The target is 2-amino-4-hydroxy-6-hydroxymethyldihydropteridine pyrophosphokinase from Sphingorhabdus.

Target sequence: MTHATTQLYIIALGSNQYLPKYGGPDKILMRAAEILECDEIDVLSFSKIITSRAIGPSKRNYANAAALICTPLPPQKLLRHLKNTENLFGRKSRKGADIGQKWRSRPLDLDIITWSGGCFVGDSPSLIIPHPMMTNRDFVLGPAAQIAGKWRDPHSGFSISQIFFQKNRSKPLDQFGKGL

Starting minibinder sequence: MRRFEFYSPGRTIIIDLFLEAADSPDAPEIPDFAEIEEELRREGLPPEEIEIAREAYEFLLKLWEEFRALRRR

In silico complex, binder last:
């Protein structure tokens, strides 16, 4: 018989905006981590914040980080909590914000990346864990590997560190297998 | 939670130790912190990082049975 439902999650944090109340993207992420800590959620670890270069028309740098959290909340309740947290930072629908859908231009993005319970697929609202883009995003993998790199991806069986290092060795790694 | 403000190598070492143990099919016992501390010192971790590791260890140990049960399905 299981006694409790305490669970671990890796959360990805991202921002590419400035808020007069809080400051730039890095300050927004630090504030988000503080707010995330509450009676039901303990933040066990928070990665260094990294900066990602803007590509395309936005031209803003992104700040990214990862947090390891401990909570009794199951996946969809946690998702609702994260959405509420994002909303505290507002939804900056810039004037002239085109109606382009991703219309949710938010100062803060919070994503559930992994869950100690393994895989989750739900709807209403839609939620897929591990996050479908986890393995494709260095700005997620790097911070996550820093704080919980031994976390195994249930789909591949590889740890986050293994996935991250494999992706990032292809460049420094000599294509002839003698990249030393 | 005040400790989250900075990345800590000591905290990560402990987290990874618990994650590896949780994935082990034999459900091994978590080593006493005294054994872990001795190894951390041998590897040259600063005293302040060892204390951060101790705090993480004590916290995760309280939750260990819950984490292990959940990870096993």
């Amino acid at each position: 018989m299981t006694h409790a439902t305490t669970q671990l999650y890796i959360i990805a944090l991202g921002s590419n905006q400035y808020l007069p109340k809080y400051g730039g993207p890095d300050k927004i992420l630090m504030r988000a981590a503080e707010i995330l800590e509450c009676d039901e959620i303990d933040v066990l670890s928070f990665s260094k914040i990294i900066t990602s270069r803007a590509i395309g028309p936005s031209k803003r740098n992104y700040a990214n980080a990862a947090a390891l959290i401990c909570t009794p909340l199951p996946p969809q309740k946690l998702l609702r909590h994260l959405k509420n947290t994002e909303n505290l930072f507002g939804r900056k629908s810039r004037k002239g914000a085109d109606i382009g859908q991703k219309w949710r231009s938010r100062p803060l993005d919070l994503d559930i990346i992994t869950w100690s319970g393994g895989c989750f697929v739900g709807d209403s609202p839609s939620l897929i864990i591990p996050h479908p883009m986890m393995t494709n995003r260095d700005f997620v993998l790097g911070p996550a590997a820093q704080i919980a790199g031994k976390w195994r991806d249930p789909h591949s069986g590889f740890s986050i560190s293994q996935i991250f290092f494999q992706k990032n060795r292809s460049k420094p790694l000599d294509q002839f297998g003698k990249g030393l | 939670m005040r400790r989250f403000e900075f990345y800590s190598p000591g905290r990560t070492i402990i987290i990874d130790l618990f994650l590896e143990a949780a994935d082990s099919p034999d459900a091994p016992e978590i080593p006493d912190f005294a054994e872990i501390e001795e190894e951390l010192r041998r590897e040259g971790l600063p005293p302040e990082e060892i204390e951060i590791a101790r705090e993480a260890y004590e916290f995760l140990l309280k939750l260990w049975e819950e984490f292990r049960a959940l990870r096993r399905r």

All structures and outcomes below are computational predictions, and none has been tested in the laboratory.

## Candidate 1

Leu19Tyr and Glu66Leu alter the binder's first and third helices. Leu19 rests against the target's Ala148, Lys150 and Trp151, while Glu66 touches target Ala4 and hydrogen-bonds to Thr6. The candidate is predicted to bind much worse than the starting design, which remains the current lead. It has no reliably modelled position on the target. Tyrosine may be too bulky for the site, and leucine cannot form the side-chain hydrogen bond, but their effects cannot be separated.

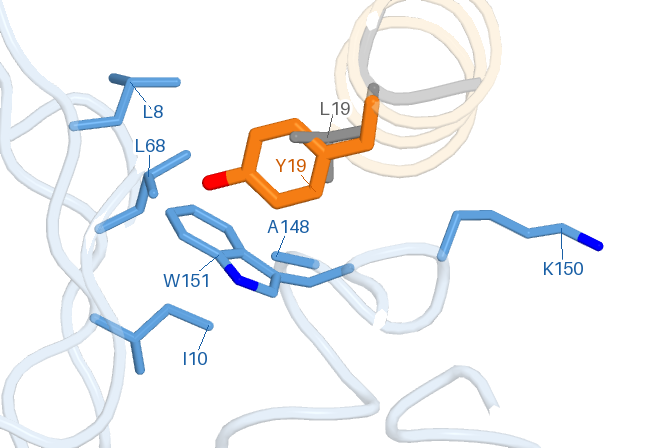
Leu19Tyr, overlaid on the earlier design's pose near target Ala148, Lys150 and Trp151, with the old side chain gray, the new one orange and target residues blue. Throughout, dashed lines are the polar contacts of just the one model drawn; the description keeps to bonds found in a majority of the models.

## Candidate 2

This candidate combines Arg11His, Glu20Ala, Asp23Ile and Phe59Tyr. Arg11 hydrogen-bonds to the backbone of target Leu44, Glu20 and Asp23 form salt bridges with target Lys150 and Arg152, and Phe59 lies against target Leu44 and Cys70. The set is expected to hurt badly and is dropped. Its placement on the target is uncertain. Removing both acids facing this basic loop is a possible cause.

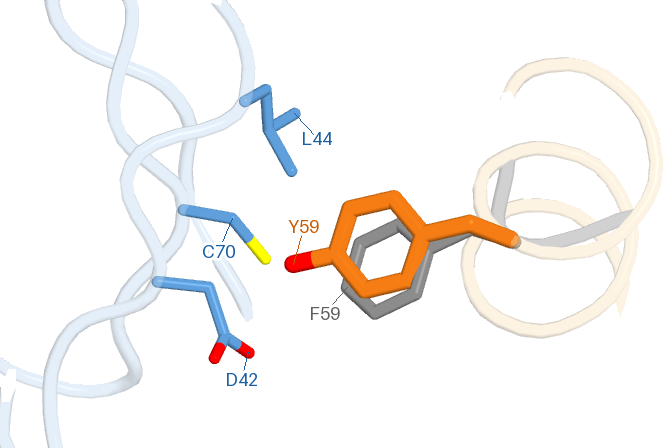
Phe59Tyr, overlaid on the earlier design's pose beside target Asp42, Leu44 and Cys70.

## Candidate 3

Asp16Glu lengthens a first-helix side chain that hydrogen-bonds to the backbone of target Gly149 and Lys150. Predicted binding is essentially unchanged, and Asp16 stays. Glutamate keeps those bonds and reaches target Ala148, while the binder's Ile15 loses contact with that alanine. The loop appears to accept either length.

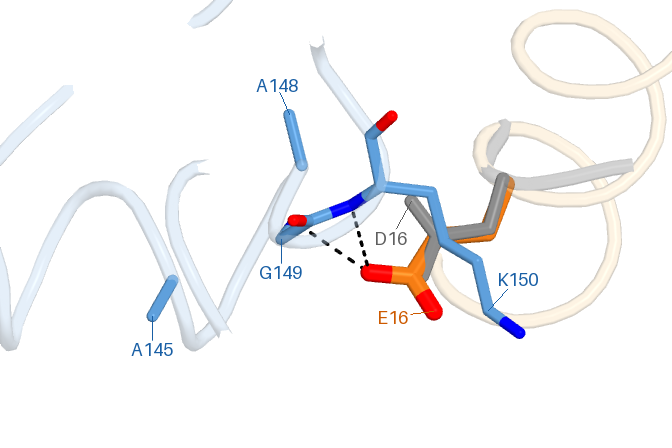
Asp16Glu beside target Ala148, Gly149 and Lys150.

## Candidate 4

Arg11Asn is paired with Phe67Tyr. Arg11 contacts target Leu44 and Ser45, and Phe67, in the third helix, touches target Leu8. The pair is predicted to destabilize the complex and is not kept. Asn11 retains the hydrogen bond to the Leu44 backbone but no longer reaches Ser45, and Tyr67 makes no lasting contact. Either loss of packing could be responsible.

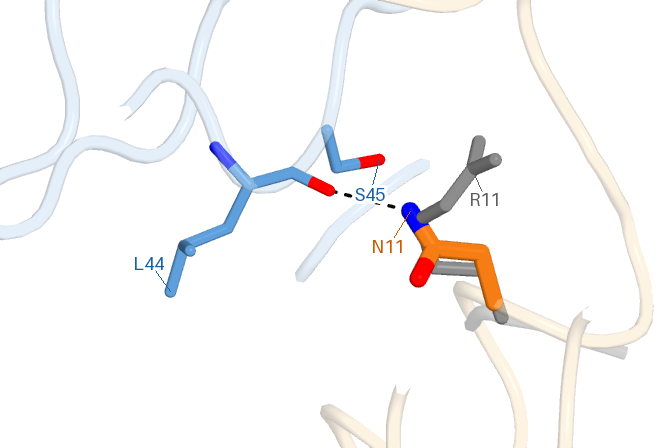
Arg11Asn next to target Leu44 and Ser45.

## Candidate 5

The mutations are Arg11Ser, Glu20Phe, Asp23Glu and Glu66Leu. The original residues make polar contacts with target Leu44, Lys150, Arg152 and Thr6, respectively. Binding is predicted to be far worse, so the starting design still leads. No dependable bound arrangement emerges. Stripping several polar anchors at once may be the problem, though no single mutation can be blamed.

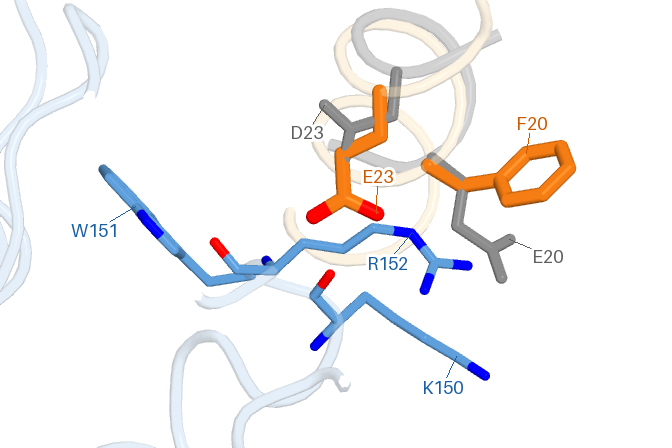
Glu20Phe and Asp23Glu, overlaid on the earlier design's pose near target Lys150, Trp151 and Arg152.

## Candidate 6

Asp16Asn removes the charge from the residue bonded to the backbone of target Gly149 and Lys150. Leu63Trp enlarges a third-helix residue that touches target Thr6. Together they are expected to help, and this candidate becomes the current lead. Asn16 preserves the hydrogen bonds, suggesting that they need no charge. Trp63 spans target Thr6 and Leu8, while the binder's Phe67 gives up its Leu8 contact. The broad indole ring may cover this surface better, although neither mutation is tested alone.

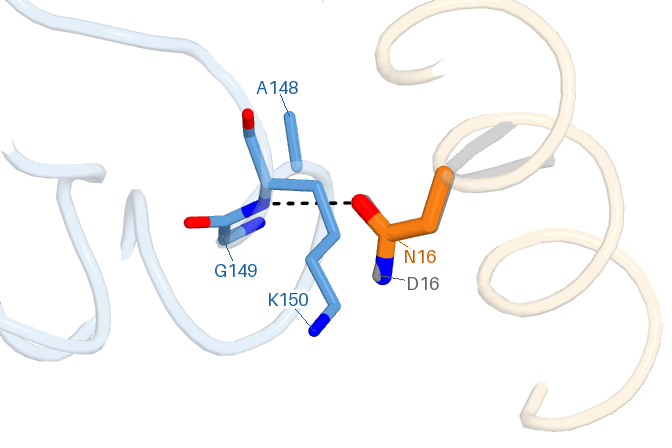
Asp16Asn beside target Ala148, Gly149 and Lys150.

## Candidate 7

Arg11Gly removes the side chain that contacts target Leu44 and Ser45, and Arg73Asn changes the binder's last residue, which has no persistent target contact. The candidate is predicted to bind much worse and is discarded. Neither new residue engages the target, the binder shifts, and its Thr12 loses a hydrogen bond to the backbone of target Gln146. Glycine is the likelier cause, since it removes an anchor and tends to weaken helices.

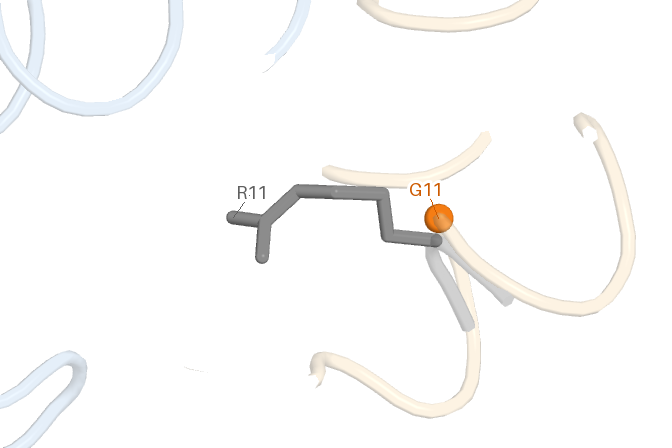
Arg11Gly, with the old binder overlaid on the new pose and no target residue near enough to draw.

## Candidate 8

Tyr7Phe, Arg11Lys, Phe59Lys and Leu70Glu enter together. Tyr7, in the binder's N-terminal loop, pairs its backbone with target Phe46 and touches Lys48 and Gln146. Arg11 contacts target Leu44 and Ser45, Phe59 lies against target Asp42, Leu44 and Cys70, and Leu70 has no lasting contact in the current lead.

The combination is predicted to stabilize the complex, and all four mutations are carried forward. Phe7 and Lys11 keep their predecessors' contacts. Lys59 still touches target Leu44 and adds a salt bridge to Asp42, Glu70 grazes target Thr5, and Trp63 now reaches target Ser116. Lysine plausibly suits position 59 because it offers both a hydrocarbon stem and a complementary charge, but its share of the gain is unknown.

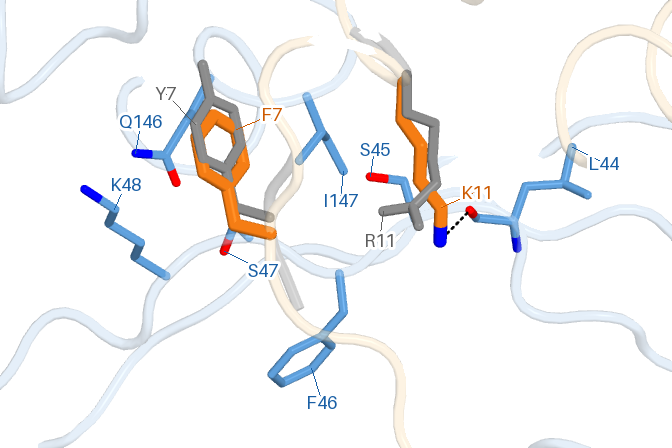
Tyr7Phe and Arg11Lys along target Leu44 to Lys48, with Gln146 and Ile147.

## Candidate 9

Asp23Ala removes the first-helix acid that forms a salt bridge with target Arg152. It is expected to make little difference, and the current lead keeps Asp23. Alanine only brushes Arg152, while the binder's Glu66 gains contact with target Thr5. The salt bridge seems dispensable, perhaps because water competes for these charges.

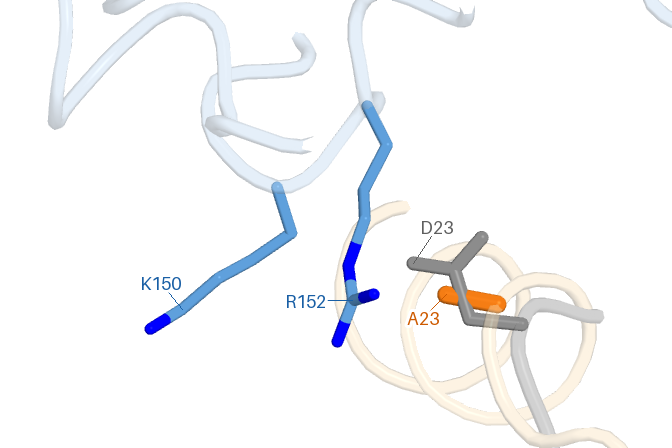
Asp23Ala near target Lys150 and Arg152.

## Candidate 10

Glu5Phe replaces an N-terminal loop residue that makes only glancing contact with target Phe46. This candidate is predicted to bind better and takes over as the current lead. Phe5 settles against target Ala33, Val43 and Phe46 and forms a backbone hydrogen bond with Phe46. Nearby, the binder's Met1, Phe4 and Phe6 gain contacts with target Glu34, Leu44 and Met30, respectively. The ring probably anchors the loop on a hydrophobic patch, and removing an acid near target Glu34 may also relieve repulsion.

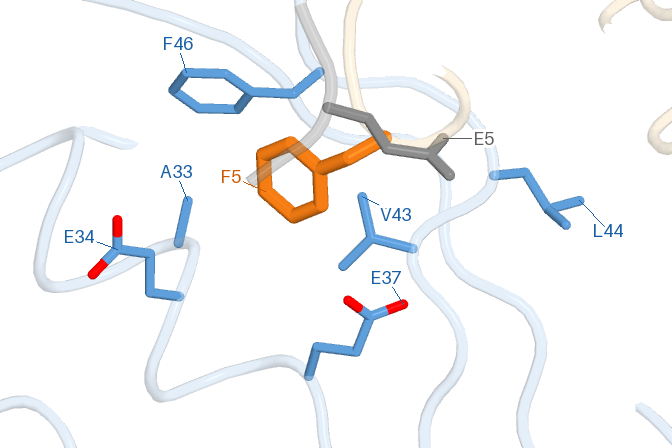
Glu5Phe among target Ala33, Glu34, Val43 and Phe46.

## Candidate 11

This candidate carries Phe7His, Ile15Leu, Asp23Glu and Glu66Arg. Phe7 lies against target Ser47, Lys48, Gln146 and Ile147, and Ile15 against target Leu68 and Ala148. Asp23 pairs with target Arg152, and Glu66 hydrogen-bonds to target Thr6.

These mutations are predicted to destabilize the complex severely, and none is kept. His7 loses Ser47 and Lys48, Leu15 trades Ala148 for Leu44, Glu23 forms no salt bridge, and Arg66 scarcely reaches the target. The binder's Thr12 and Asn16 also lose hydrogen bonds to target Gln146 and Gly149, suggesting that the first helix is less well seated.

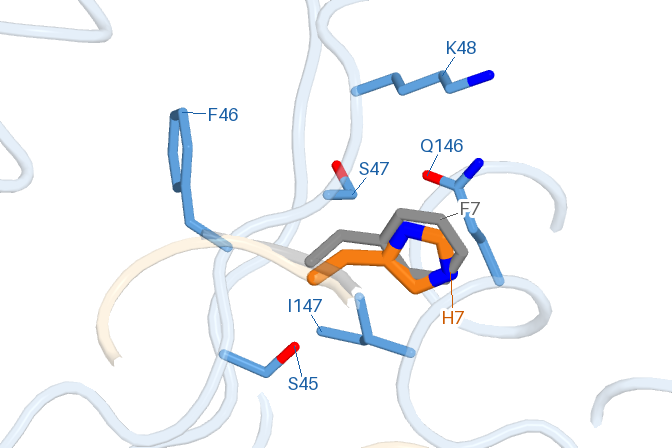
Phe7His beside target Phe46, Ser47, Lys48, Gln146 and Ile147.

## Candidate 12

Phe7Asn puts a small polar side chain in place of the ring lying against target Ser47, Lys48, Gln146 and Ile147. The mutation is expected to hurt, so Phe7 stays. Asparagine adds hydrogen bonds to target Ser45 and the Gln146 backbone but loses contact with Ser47 and Lys48. The binder's Thr12 loses its own bond to Gln146, and Met1 and Phe4 lose contacts. The new hydrogen bonds apparently cannot make up for the ring's packing.

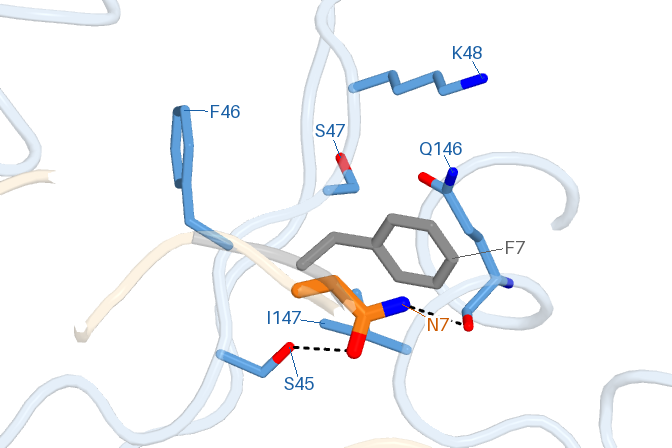
Phe7Asn near target Ser45, Phe46, Gln146 and Ile147.

## Candidate 13

Lys11Arg restores the starting residue where lysine touches target Leu44 and Ser45 and hydrogen-bonds to the Leu44 backbone. Predicted binding is worse, and Lys11 is retained. Arginine keeps only the Ser45 contact. The binder's Phe5 gains target Glu34, but Met1, Phe4 and Phe6 lose contacts. Arginine makes the Leu44 bond in earlier designs, so its bulkier tip may fit poorly specifically alongside the rearranged loop.

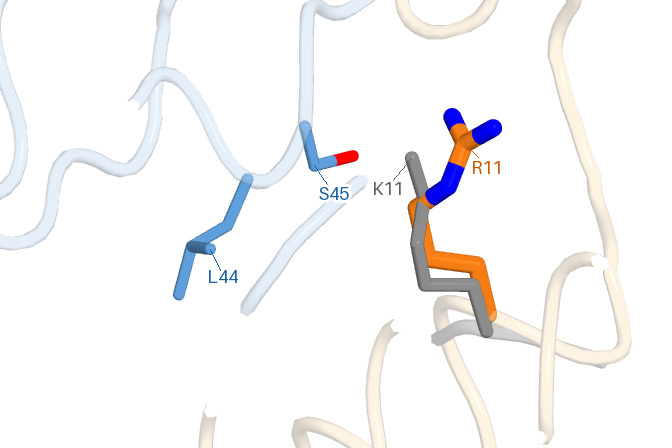
Lys11Arg next to target Leu44 and Ser45.

## Candidate 14

Phe5Arg, Phe6Gln and Phe7Tyr in the loop are combined with Trp63Tyr. Phe5 covers target Ala33, Val43 and Phe46, Phe6 touches target Met30 and Phe46, and Phe7 pairs with the Phe46 backbone. Trp63 spans target Thr6, Gln7, Leu8 and Ser116.

The candidate is predicted to bind far worse and is set aside. Arg5 makes only faint contact with Phe46. Gln6 gains a backbone bond to Ser47 but leaves Met30, Tyr7 loses the Phe46 pairing, and Tyr63 touches just Thr6 and Cys70. Reduced hydrophobic coverage at both sites is a likely explanation.

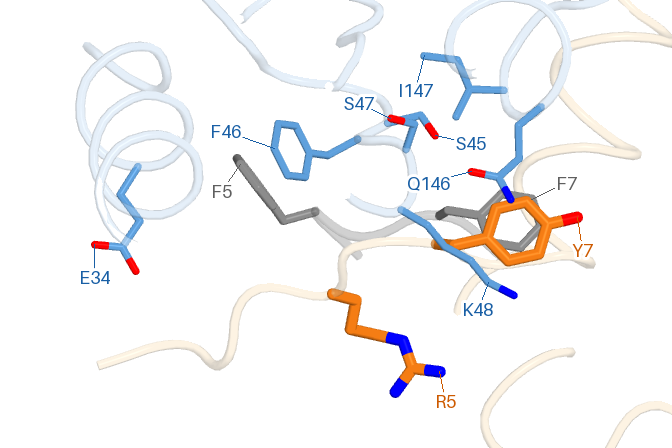
Phe7Tyr and Phe5Arg near target Glu34, Phe46, Lys48 and Gln146.

## Candidate 15

Glu66Asn shortens and neutralizes a residue that touches target Thr5 and hydrogen-bonds to the side chain and backbone of Thr6. The predicted effect is negligible, and Glu66 stays. Asparagine loses the bonds and only skims both threonines, so these interactions probably contribute little.

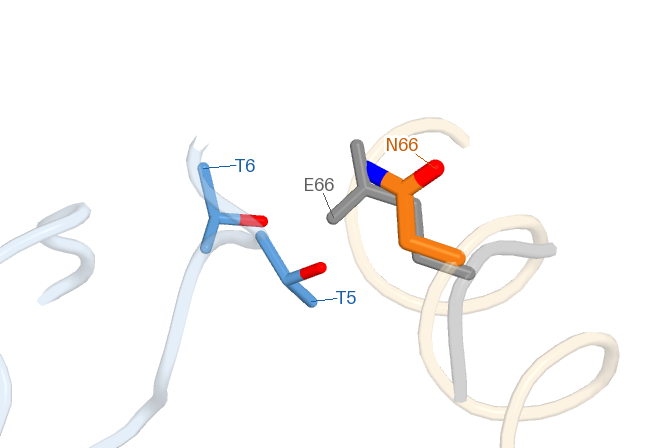
Glu66Asn beside target Thr5 and Thr6.

## Candidate 16

The mutations are Phe7Tyr, Ile15Thr, Leu19Glu and Glu20Lys. Phe7 sits by target Lys48 and Gln146, Ile15 and Leu19 cover target Leu68, Ala148 and Trp151, and Glu20 pairs with target Lys150. The set is expected to hurt greatly, leaving the current lead in place. The binder cannot be positioned with any certainty. Tyr7 is tolerated in earlier designs, which points toward the polar groups on the helix's hydrophobic face or the positive charge opposite Lys150.

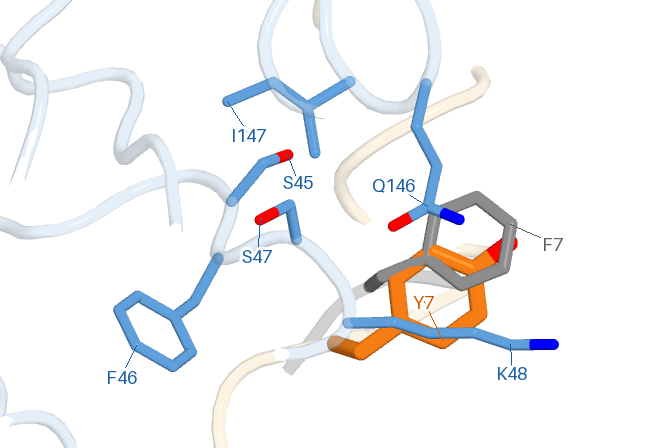
Phe7Tyr near target Phe46, Lys48, Gln146 and Ile147.

## Candidate 17

Leu60Ile and Glu66Gln both lie in the third helix. Leu60 touches target Leu8 and Leu44, and Glu66 hydrogen-bonds to target Thr6. The pair is predicted to destabilize the complex strongly and is not adopted. Gln66 keeps all of glutamate's contacts, whereas Ile60 loses Leu44, and the binder's Met1, Phe4 and Phe5 also lose contacts. Since position 66 tolerates asparagine, isoleucine's branching near the backbone is the stronger suspect, though the contacts do not fully explain so large an effect.

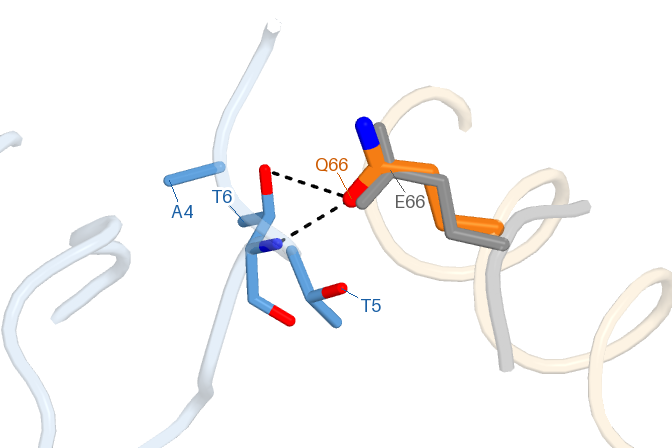
Glu66Gln beside target Ala4, Thr5 and Thr6.

## Final design and target preferences

The best design overall is candidate 10, which carries Glu5Phe, Tyr7Phe, Arg11Lys, Asp16Asn, Phe59Lys, Leu63Trp and Leu70Glu. It is predicted to bind much better than the starting design, with a confidently modelled interface.

Final sequence: MRRFFFFSPGKTIIINLFLEAADSPDAPEIPDFAEIEEELRREGLPPEEIEIAREAYEKLLKWWEEFRAERRR

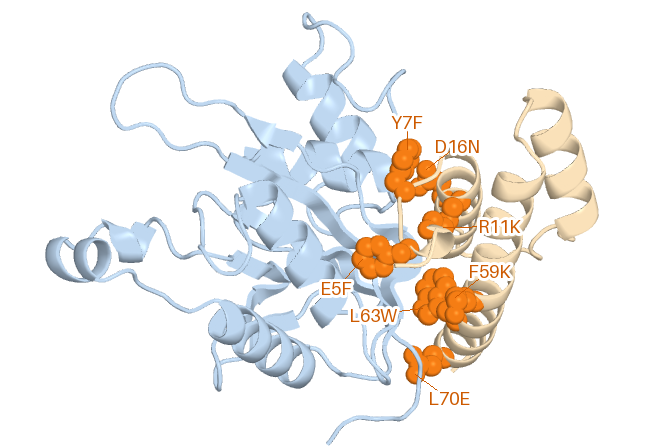
The final complex, with the target pale blue, the binder pale orange and side chains that differ from the start shown as orange spheres.

The predictions favor an aromatic binder loop whose backbone pairs with target Phe46. Single mutations support phenylalanine at position 5, on the patch formed by target Ala33, Val43 and Phe46, and at position 7, beside target Lys48 and Ile147. They also favor lysine over arginine at position 11, against the target's Leu44 backbone.

Evidence elsewhere comes mostly from combined mutations. In the first helix, the favored designs keep hydrophobic Ile15 and Leu19 around target Ala148, hydrogen-bonding side chains at positions 12 and 16 for the target's loop backbone, and Glu20 opposite target Lys150. In the third helix, they place Lys59 by target Asp42, Leu60 between target Leu8 and Leu44, and Trp63 across target Thr6 and Leu8. The salt bridge at binder position 23 and the hydrogen bonds at position 66 appear optional.

The predictions disfavor trading the loop's rings for polar side chains, even when new hydrogen bonds form. Candidates that shorten residue 11, make positions 15 and 19 polar, remove the acid at 20 or put isoleucine at 60 also fare poorly, although each of those changes comes with others.